Q: The target is an archaeal MIP18 family-like domain-containing protein: MNRLQKKLQRRLVKAMGNWQDPHMDKPLTDSTYVQAVNISEEGNVRIRYQPSRPHCPCCLIDARALRRHLSEIKGVVSLQLDIVDVPASERWSRLVND

The starting antibody Fv has heavy (HC) and light (LC) variable domains, each numbered sequentially: VH: QVQLVQSGAEVKKPGSSVKVSCKASGGTSIVNVYSWVRQAPGQGLEWMGWILVTLDKTNYAQKFQGRVIITADESSNTAYMELNSLKSEDTAVYYCAKNEFDEPTSPHSHSTLHLAIWGQGTMVTVSS VL: DIVLTQTPLSLPVSLGDQASISCRSSQSVVDSNGNYALHWYLQKPGQSPKLLIYKVSNRASGVPDRFSGSGSGTDFTLKISRVEAEDLGVYFCSQVTYDSIITFGAGTKLELK

Predicted structure:
Amino acid sequence: MNRLQKKLQRRLVKAMGNWQDPHMDKPLTDSTYVQAVNISEEGNVRIRYQPSRPHCPCCLIDARALRRHLSEIKGVVSLQLDIVDVPASERWSRLVND
Amino acid sequence: QVQLVQSGAEVKKPGSSVKVSCKASGGTSIVNVYSWVRQAPGQGLEWMGWILVTLDKTNYAQKFQGRVIITADESSNTAYMELNSLKSEDTAVYYCAKNEFDEPTSPHSHSTLHLAIWGQGTMVTVSS
Amino acid sequence: DIVLTQTPLSLPVSLGDQASISCRSSQSVVDSNGNYALHWYLQKPGQSPKLLIYKVSNRASGVPDRFSGSGSGTDFTLKISRVEAEDLGVYFCSQVTYDSIITFGAGTKLELK
């Protein structure tokens, strides 16, 4: 990773660590929830994310808010929050990312 | 300014089924949840289940598991509640209701399932 | 299942009185920020229920400031500072479980003496 990518990684980890899951006390940086973070040299970010409750509307709303929050971090050009390991994960991802 | 309009009253015999409709008009949120709540005469409120339309996911109260089917038609903005094997104790007013989720304003803010919008109710009478 | 116990079940009042309604939950349901999914509804005679208070203390749109909610843990209270005729009806507390199950208390009937 170049210097920009390392800075963005630190900012993303800090922001996710401050974001509390609506149903669990664990930080989002636990590998159960955030499974991968990929940052391009340009600042395009993709995150693989498993919601704590795949059957809960509150988790869908929370994930949309999380994506918006992370996308506003300095240096982020674009952010995609890919929802994984839940039923209908592709539809989740579309609803979360617009 | 979402409004919910339900189908009309029904009289049913024991052992039959009823399907109540709930049409939403006005703007709807992308996260679209309908709940069904019933109220027997002179009694309190009893939650039956909800459908998250956008993910086609349902959740039912244990009491109604196996007897209730909640569905929705996204194209018509209509939710349905079907209750099977009707008994006299199923005589009640059946309400649909929708959640309005709080928009998070901080990383520590979360939405909840509060029922902000209610239909007018549908009386279902089960008698011989 | 969570059981919500409302007290009193009937609350006779005169117009202008203060009124206080209690809701006790069999389990505390709190999110990671300390917010409770505890809501209050009013059902006036012959009407559908209407949301009154959400998340313990937040008034729904159009609800007058004479209504206030409070509480934490398992004990919650709805207060009406000066009862008006339009406030008569049945008040229900409701709690959403961690598994997104909605429960209701049995209701408190606010009625004239």

A: All structures and effects here are computed from structure predictions, not measured.

Q: What does HC p.Thr54Glu do in CDR-H2?

A: Thr54 has no contacts to assign, since the starting antibody has no reliable placement. The mutant is predicted to bind more tightly and becomes the baseline. Glu54 rests against target Leu95, and its backbone hydrogen-bonds to target Arg91. A longer, acidic side chain may suit this spot beside an arginine, though no salt bridge appears.

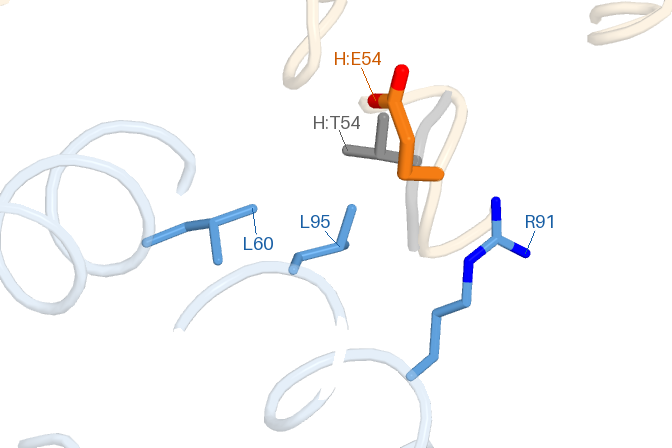
HC p.Thr54Glu near target Leu60, Arg91 and Leu95, with the old side chain gray, the new one orange and target residues blue. Dashes in these pictures mark polar contacts in a single prediction; the text counts only contacts that most of the models share.

Q: In CDR-H3, HC Phe101 covers target Pro57, Cys58 and Ile61, while HC Pro107 touches target Trp19 and shares a backbone hydrogen bond with Gln20. What about p.Phe101Lys with p.Pro107Leu?

A: The modelled interaction gets weaker, so the baseline stays. The antibody no longer settles into a convincing position. Putting charge on a nonpolar patch could be responsible, as could losing proline's rigidity.

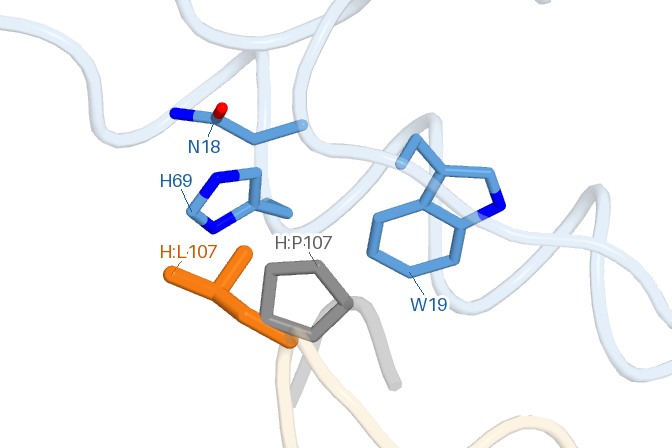
HC p.Pro107Leu near target Asn18, Trp19 and His69.

Q: HC Ile30 touches target Arg64, HC Trp50 lies against target Pro57, and LC Tyr98 grazes target His23 and Arg53. How do HC p.Ile30Lys, HC p.Trp50Arg and LC p.Tyr98Leu fare together?

A: This mutant is predicted to bind more tightly, and all three carry forward. Lys30 forms a salt bridge with target Asp98, Arg50 keeps the Pro57 contact, and Leu98 sits against His23. LC Asp99 also pairs with target Arg53. Better charge matching plausibly helps, but no single mutation can take the credit.

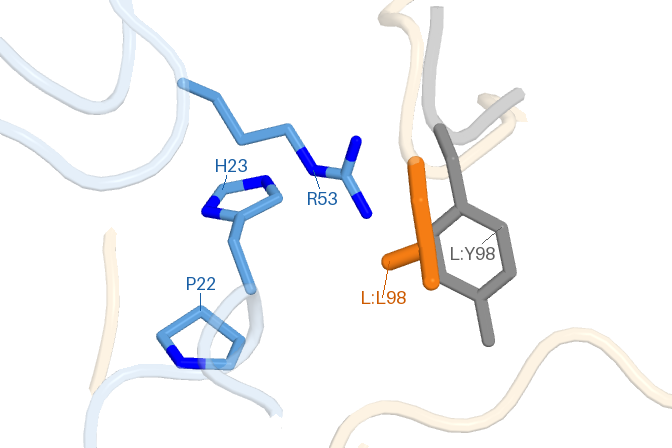
LC p.Tyr98Leu near target Pro22, His23 and Arg53.

Q: What of HC p.Ser106Ile with LC p.Ser32Gly? Ser106 brushes target Trp19, and Ser32 hydrogen-bonds to the backbone of target Asp21.

A: Predicted binding is about the same, and neither is kept. Ile106 reaches target His69, but Gly32 only skims the target, and HC Pro107 and His108 lose hydrogen bonds to target Gln20. Added packing may offset the lost polar contacts.

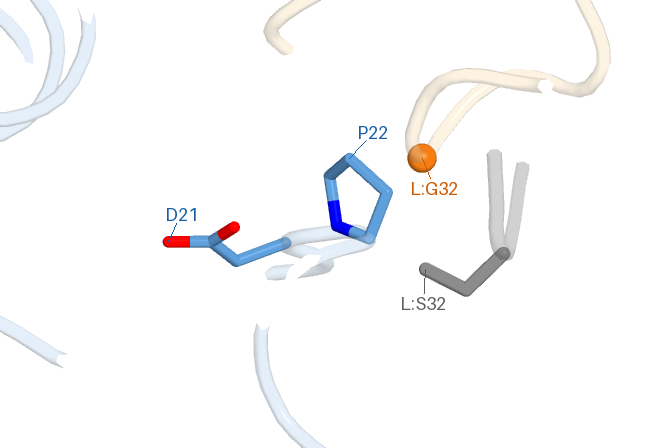
LC p.Ser32Gly near target Asp21 and Pro22, with the old binder overlaid on the new pose.

Q: HC Glu54 contacts target Arg91 and Leu95, while LC Asp31 and Asn33 touch target Pro22 and Gln20, respectively. What happens with HC p.Glu54Thr, LC p.Asp31Thr and LC p.Asn33Leu?

A: The modelled interaction gets much weaker, and the mutant is dropped. Its placement becomes uncertain, as at the start. That fits a role for Glu54, although the CDR-L1 mutations may contribute.

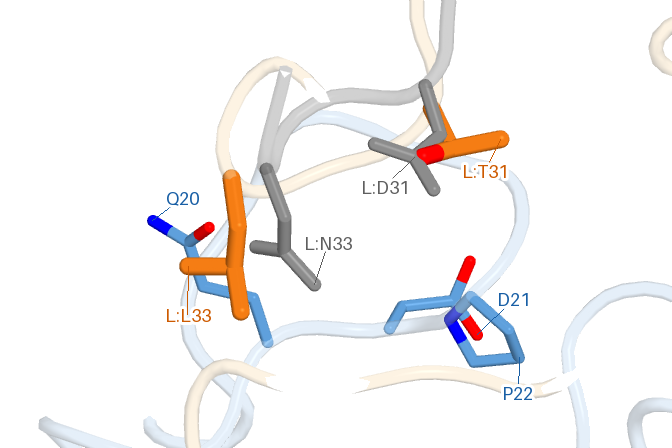
LC p.Asn33Leu and p.Asp31Thr near target Gln20, Asp21 and Pro22.

Q: And HC p.Thr112Phe with LC p.Asp31Asn? Thr112 grazes target Cys58, and Asp31 rests on target Pro22.

A: The prediction hardly moves, leaving the baseline in place. Phe112 still only grazes Cys58, and Asn31 makes no lasting contact. HC Glu103 loses a salt bridge to target Arg64, while HC Pro107 shifts from target His69 to Asn18. Both mutated positions appear peripheral.

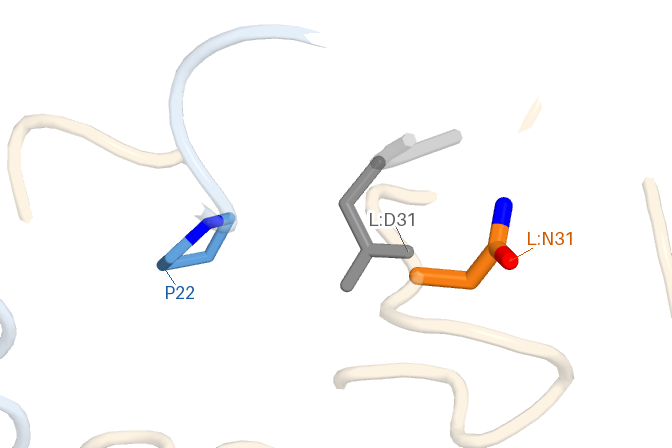
LC p.Asp31Asn near target Pro22.

Q: HC Val31 touches target Leu60 and Ile61, HC Leu52 touches target Pro57 and Leu60, and HC Lys57 touches target His55. What comes of p.Val31Ile, p.Leu52Ile and p.Lys57Thr?

A: The antibody is predicted to bind more tightly, making this the baseline. Ile31 keeps both partners and adds target Arg64, Ile52 retains only Pro57, and Thr57 has no stable contact here. HC Phe101 also gains a contact with Pro57. The group may fit this largely nonpolar surface better.

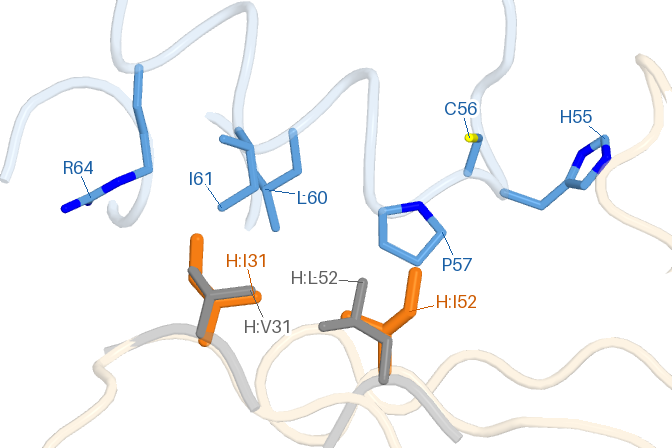
HC p.Val31Ile and p.Leu52Ile near target Pro57, Leu60, Ile61 and Arg64.

Q: Neither HC His114 nor LC Leu38 consistently touches the target. What do HC p.His114Phe and LC p.Leu38Phe do?

A: The modelled interaction gets stronger, and both are retained. Neither phenylalanine engages the target. Elsewhere, HC Lys30 adds packing with target Asp98, and LC Ser32 loses its bond to target Asp21. These contacts explain little; the rings might support the loops from within the antibody.

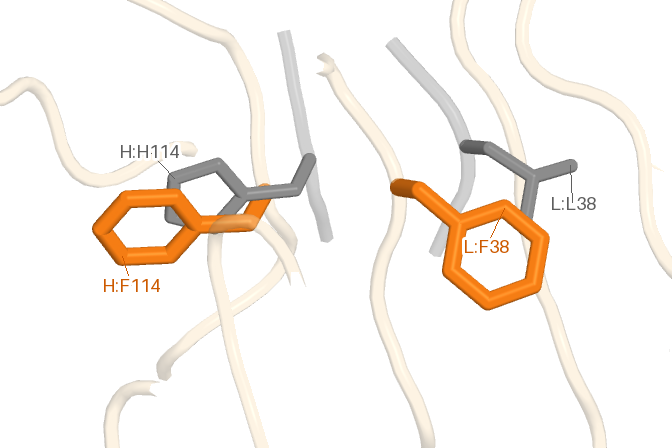
HC p.His114Phe and LC p.Leu38Phe, with no target residue close enough to draw.

Q: HC Asn99, at the base of CDR-H3, also lacks a regular target partner. How does p.Asn99Ala turn out?

A: It is predicted to bind more tightly and joins the baseline. Ala99 stays off the target, but HC Phe101 gains contact with target Cys58 and HC Glu103 with target Ile61. The smaller residue may let the loop seat better, even though HC Lys30 now lies near the like-charged target Arg64.

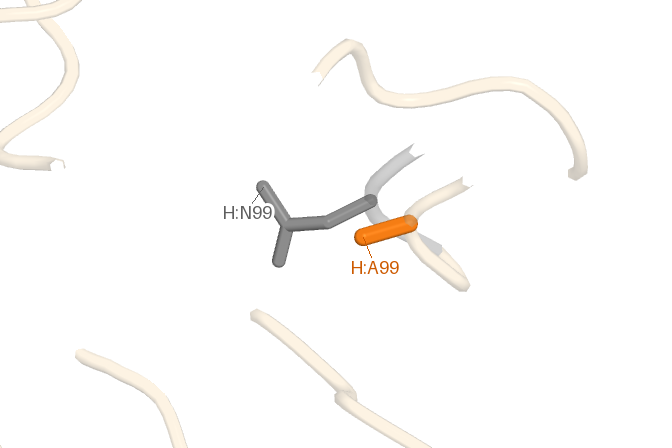
HC p.Asn99Ala, with no target residue close enough to draw.

Q: Consider HC p.Glu54Phe, HC p.Phe101Ile and LC p.Leu98Ile. Glu54 meets target Arg91 and Leu95, Phe101 covers target Pro57, Cys58 and Ile61, and Leu98 contacts target Pro22 and His23.

A: This combination is predicted to bind much more weakly and is set aside. Phe54 and Ile101 keep the old partners, while Ile98 keeps only His23. HC Leu55 loses target Leu95, and HC Thr57 loses a contact it has acquired with target His55. Such modest shifts hardly explain the drop, though removing Glu54's charge may matter.

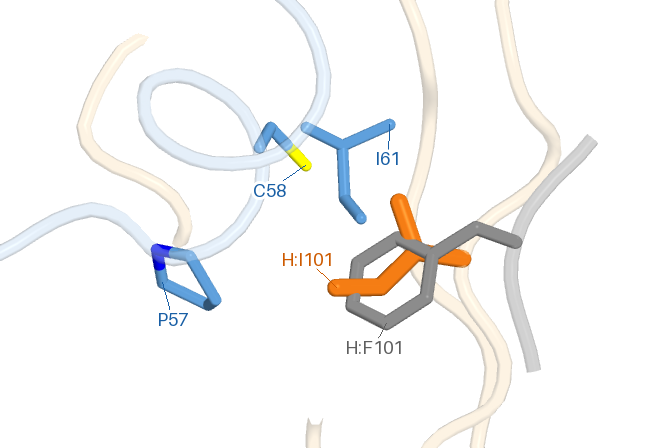
HC p.Phe101Ile near target Pro57, Cys58 and Ile61.

Q: HC Thr112 skims target Cys58, and LC Asn33 now has no persistent contact. What about HC p.Thr112Ile with LC p.Asn33Asp?

A: With this pair the modelled interaction gets stronger, so it becomes the baseline. Ile112 still only skims Cys58, and Asp33 finds no partner. The contacts leave the gain unexplained.

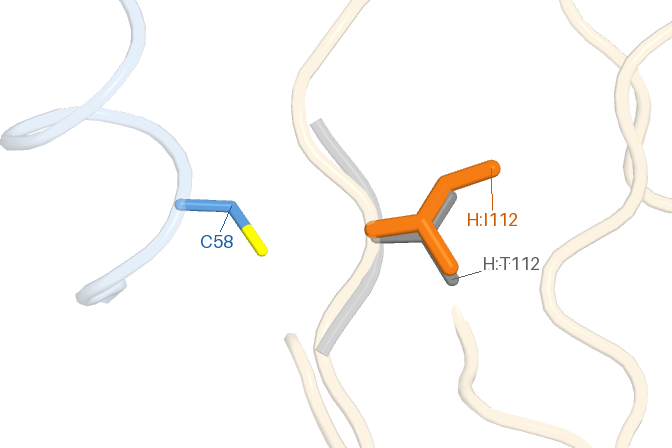
HC p.Thr112Ile near target Cys58.

Q: HC Arg50 touches target Pro57 and hydrogen-bonds to the backbone of His55. LC Leu98 rests on target Pro22 and His23, bonding to the latter through its own backbone. What follows from HC p.Arg50Trp with LC p.Leu98Tyr?

A: The mutant is predicted to bind more weakly, and the baseline holds. Tyr98 preserves leucine's contacts, whereas Trp50 keeps Pro57 but loses the His55 bond. That suggests arginine's long, polar side chain is useful, though the two reversions are not separated.

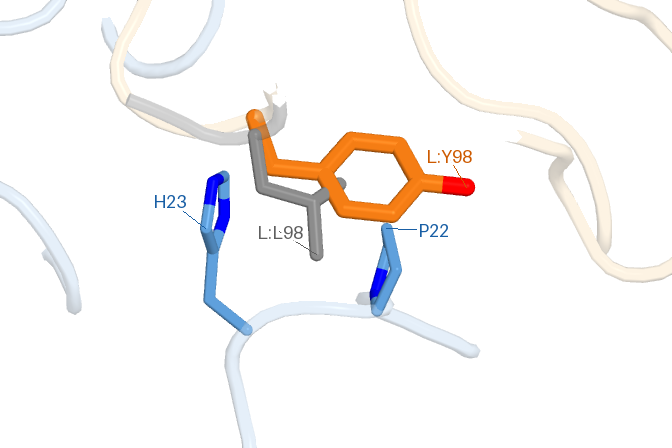
LC p.Leu98Tyr near target Pro22 and His23.

Q: HC Ser111 hydrogen-bonds to target Asp62 and the backbone of Cys58, and touches Ile61. How does HC p.Ser111Asp fare with LC p.Leu98Pro, at the position facing target Pro22 and His23?

A: The modelled interaction gets far weaker, so both are discarded. Asp111 loses all of serine's contacts, plausibly because Asp62 repels it. Pro98 makes backbone hydrogen bonds to target His23 and Arg53 but loses leucine's packing, which may add to the cost.

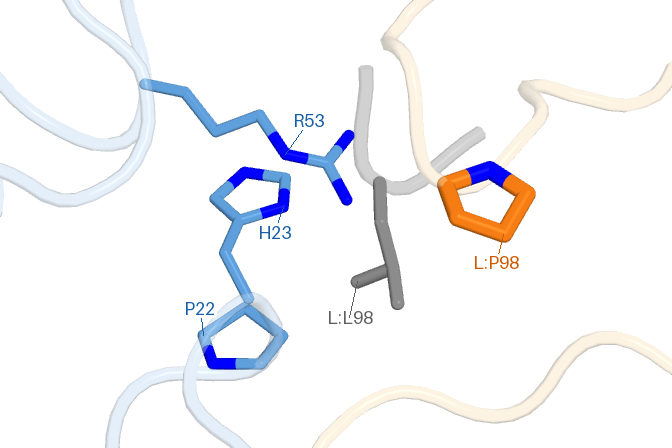
LC p.Leu98Pro near target Pro22, His23 and Arg53.

Q: HC Leu55 nestles among target Leu60, Arg91, Trp92 and Leu95, HC Ser109 brushes target Gln20, and LC Leu98 lies on target Pro22 and His23. What about HC p.Leu55Asp, HC p.Ser109Tyr and LC p.Leu98Val?

A: The antibody is predicted to bind far more weakly, and none is kept. Asp55 touches target Ala88, Arg91 and Trp92, hydrogen-bonding to the last, but loses both leucines. Tyr109 finds no partner, Val98 keeps the old contacts, and HC His108 lets go of target Asn18 and Gln20. Charge in a mostly nonpolar pocket is one likely cost.

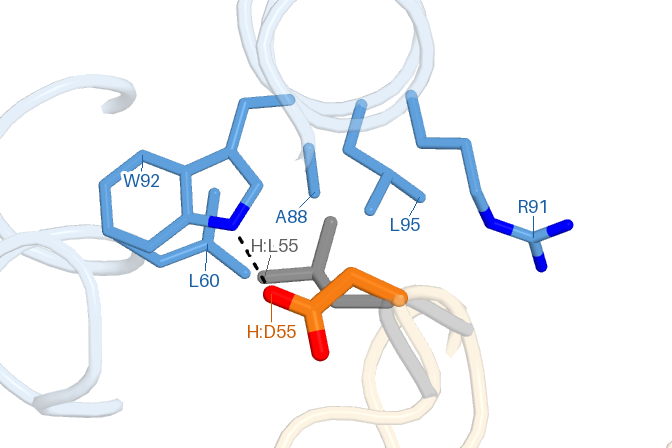
HC p.Leu55Asp near target Leu60, Ala88, Arg91, Trp92 and Leu95.

Q: With HC Ile52 on target Pro57 and HC Leu55 in that pocket, what do p.Ile52Tyr and p.Leu55Met do?

A: Here the modelled interaction gets much weaker, and the baseline stays. Tyr52 adds target Leu60, while Met55 retains only target Arg91 and Trp92. Being nonpolar may not be enough at position 55, or the bulky tyrosine may crowd it.

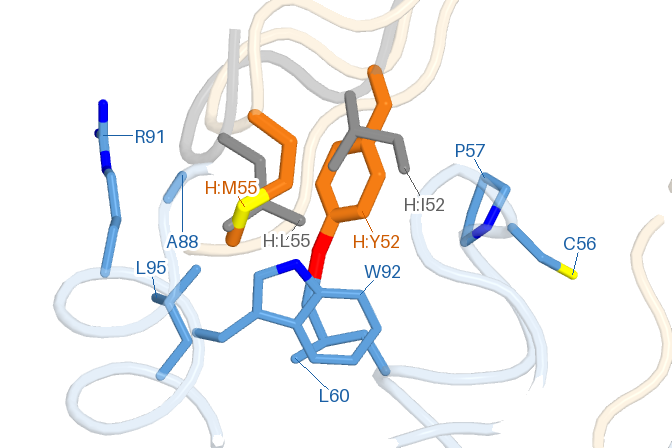
HC p.Leu55Met and p.Ile52Tyr near target Pro57, Leu60, Arg91, Trp92 and Leu95.

Q: HC Phe101 spans target Pro57, Cys58 and Ile61, and HC Pro104 touches target Ala65. What is the effect of p.Phe101Leu with p.Pro104His?

A: The pair is predicted to bind more weakly and is not adopted. Leu101 reaches only Ile61, and His104 makes no regular contact. Hydrogen bonds rearrange along CDR-H3, so losing proline may reshape the loop, on top of the reduced packing.

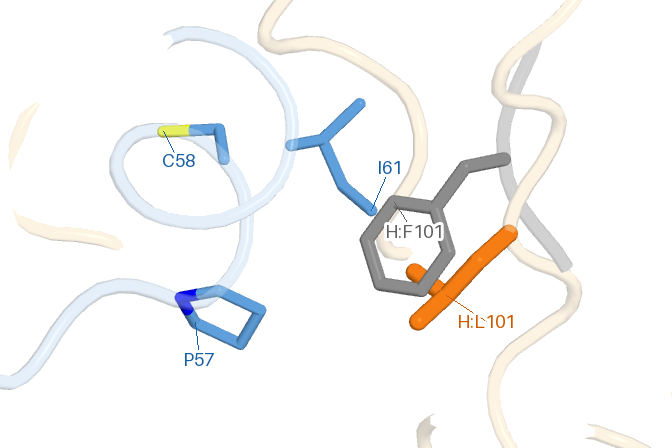
HC p.Phe101Leu near target Pro57, Cys58 and Ile61.

Q: What about HC p.Leu55Phe alone, where leucine meets target Leu60, Arg91, Trp92 and Leu95?

A: The modelled interaction gets far weaker, so leucine stays. Phe55 touches the same residues, meaning lost contacts are not the explanation. Considering the aspartate and methionine mutants too, the pocket seems to favor leucine's particular size and shape.

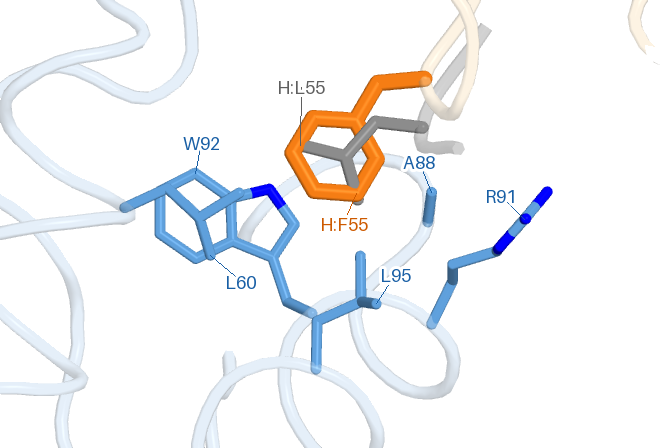
HC p.Leu55Phe near target Leu60, Arg91, Trp92 and Leu95.

Q: And HC p.Phe101Ile alone, at the patch of target Pro57, Cys58 and Ile61?

A: Predicted binding is essentially unchanged, and Phe101 remains. Ile101 keeps Pro57 and Ile61 but loses Cys58, so a ring seems dispensable. The earlier drop involving this mutation therefore probably owes more to HC p.Glu54Phe or LC p.Leu98Ile.

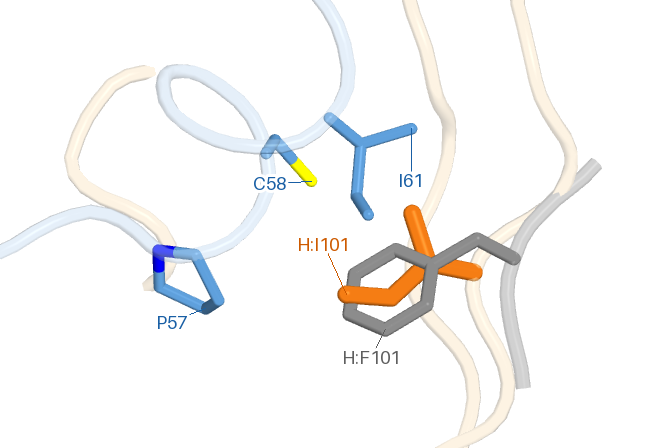
HC p.Phe101Ile near target Pro57, Cys58 and Ile61.

Q: Which design is best overall?

A: The baseline reached with HC p.Thr112Ile and LC p.Asn33Asp has a confidently modelled interface and is predicted to bind far more tightly than the start: VH: QVQLVQSGAEVKKPGSSVKVSCKASGGTSKINVYSWVRQAPGQGLEWMGRIIVELDTTNYAQKFQGRVIITADESSNTAYMELNSLKSEDTAVYYCAKAEFDEPTSPHSHSILFLAIWGQGTMVTVSS VL: DIVLTQTPLSLPVSLGDQASISCRSSQSVVDSDGNYAFHWYLQKPGQSPKLLIYKVSNRASGVPDRFSGSGSGTDFTLKISRVEAEDLGVYFCSQVTLDSIITFGAGTKLELK

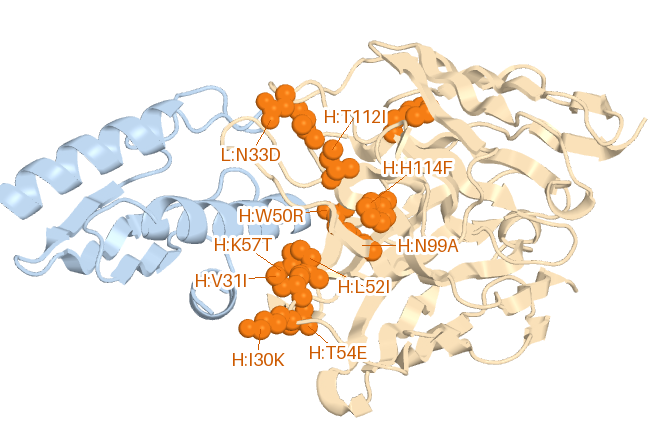
The final complex, with the target pale blue, the binder pale orange and side chains that differ from the start as orange spheres.

Q: What does this target want from a binder?

A: The predictions favor a closely fitted nonpolar core. HC Leu55 fills the pocket of target Leu60, Arg91, Trp92 and Leu95, with HC Glu54 alongside. HC Ile31, Ile52 and Phe101 cover the patch around target Pro57, Leu60 and Ile61, with isoleucine also tolerated at 101. LC Leu98 lies against target Pro22 and His23.

Around that core, they favor matched polar partners: HC Lys30 with target Asp98, HC Glu103 with target Arg68, LC Asp99 with target Arg53, HC Arg50 with the target His55 backbone, and small, neutral HC Ser111 with target Asp62. Away from the target, alanine is preferred to asparagine at HC 99.

They argue most directly against phenylalanine at HC 55. On the less certain evidence of combined mutations, they also disfavor charge at HC 55 or 101, an acid at HC 111, and replacing HC Glu54, Pro104 or Pro107.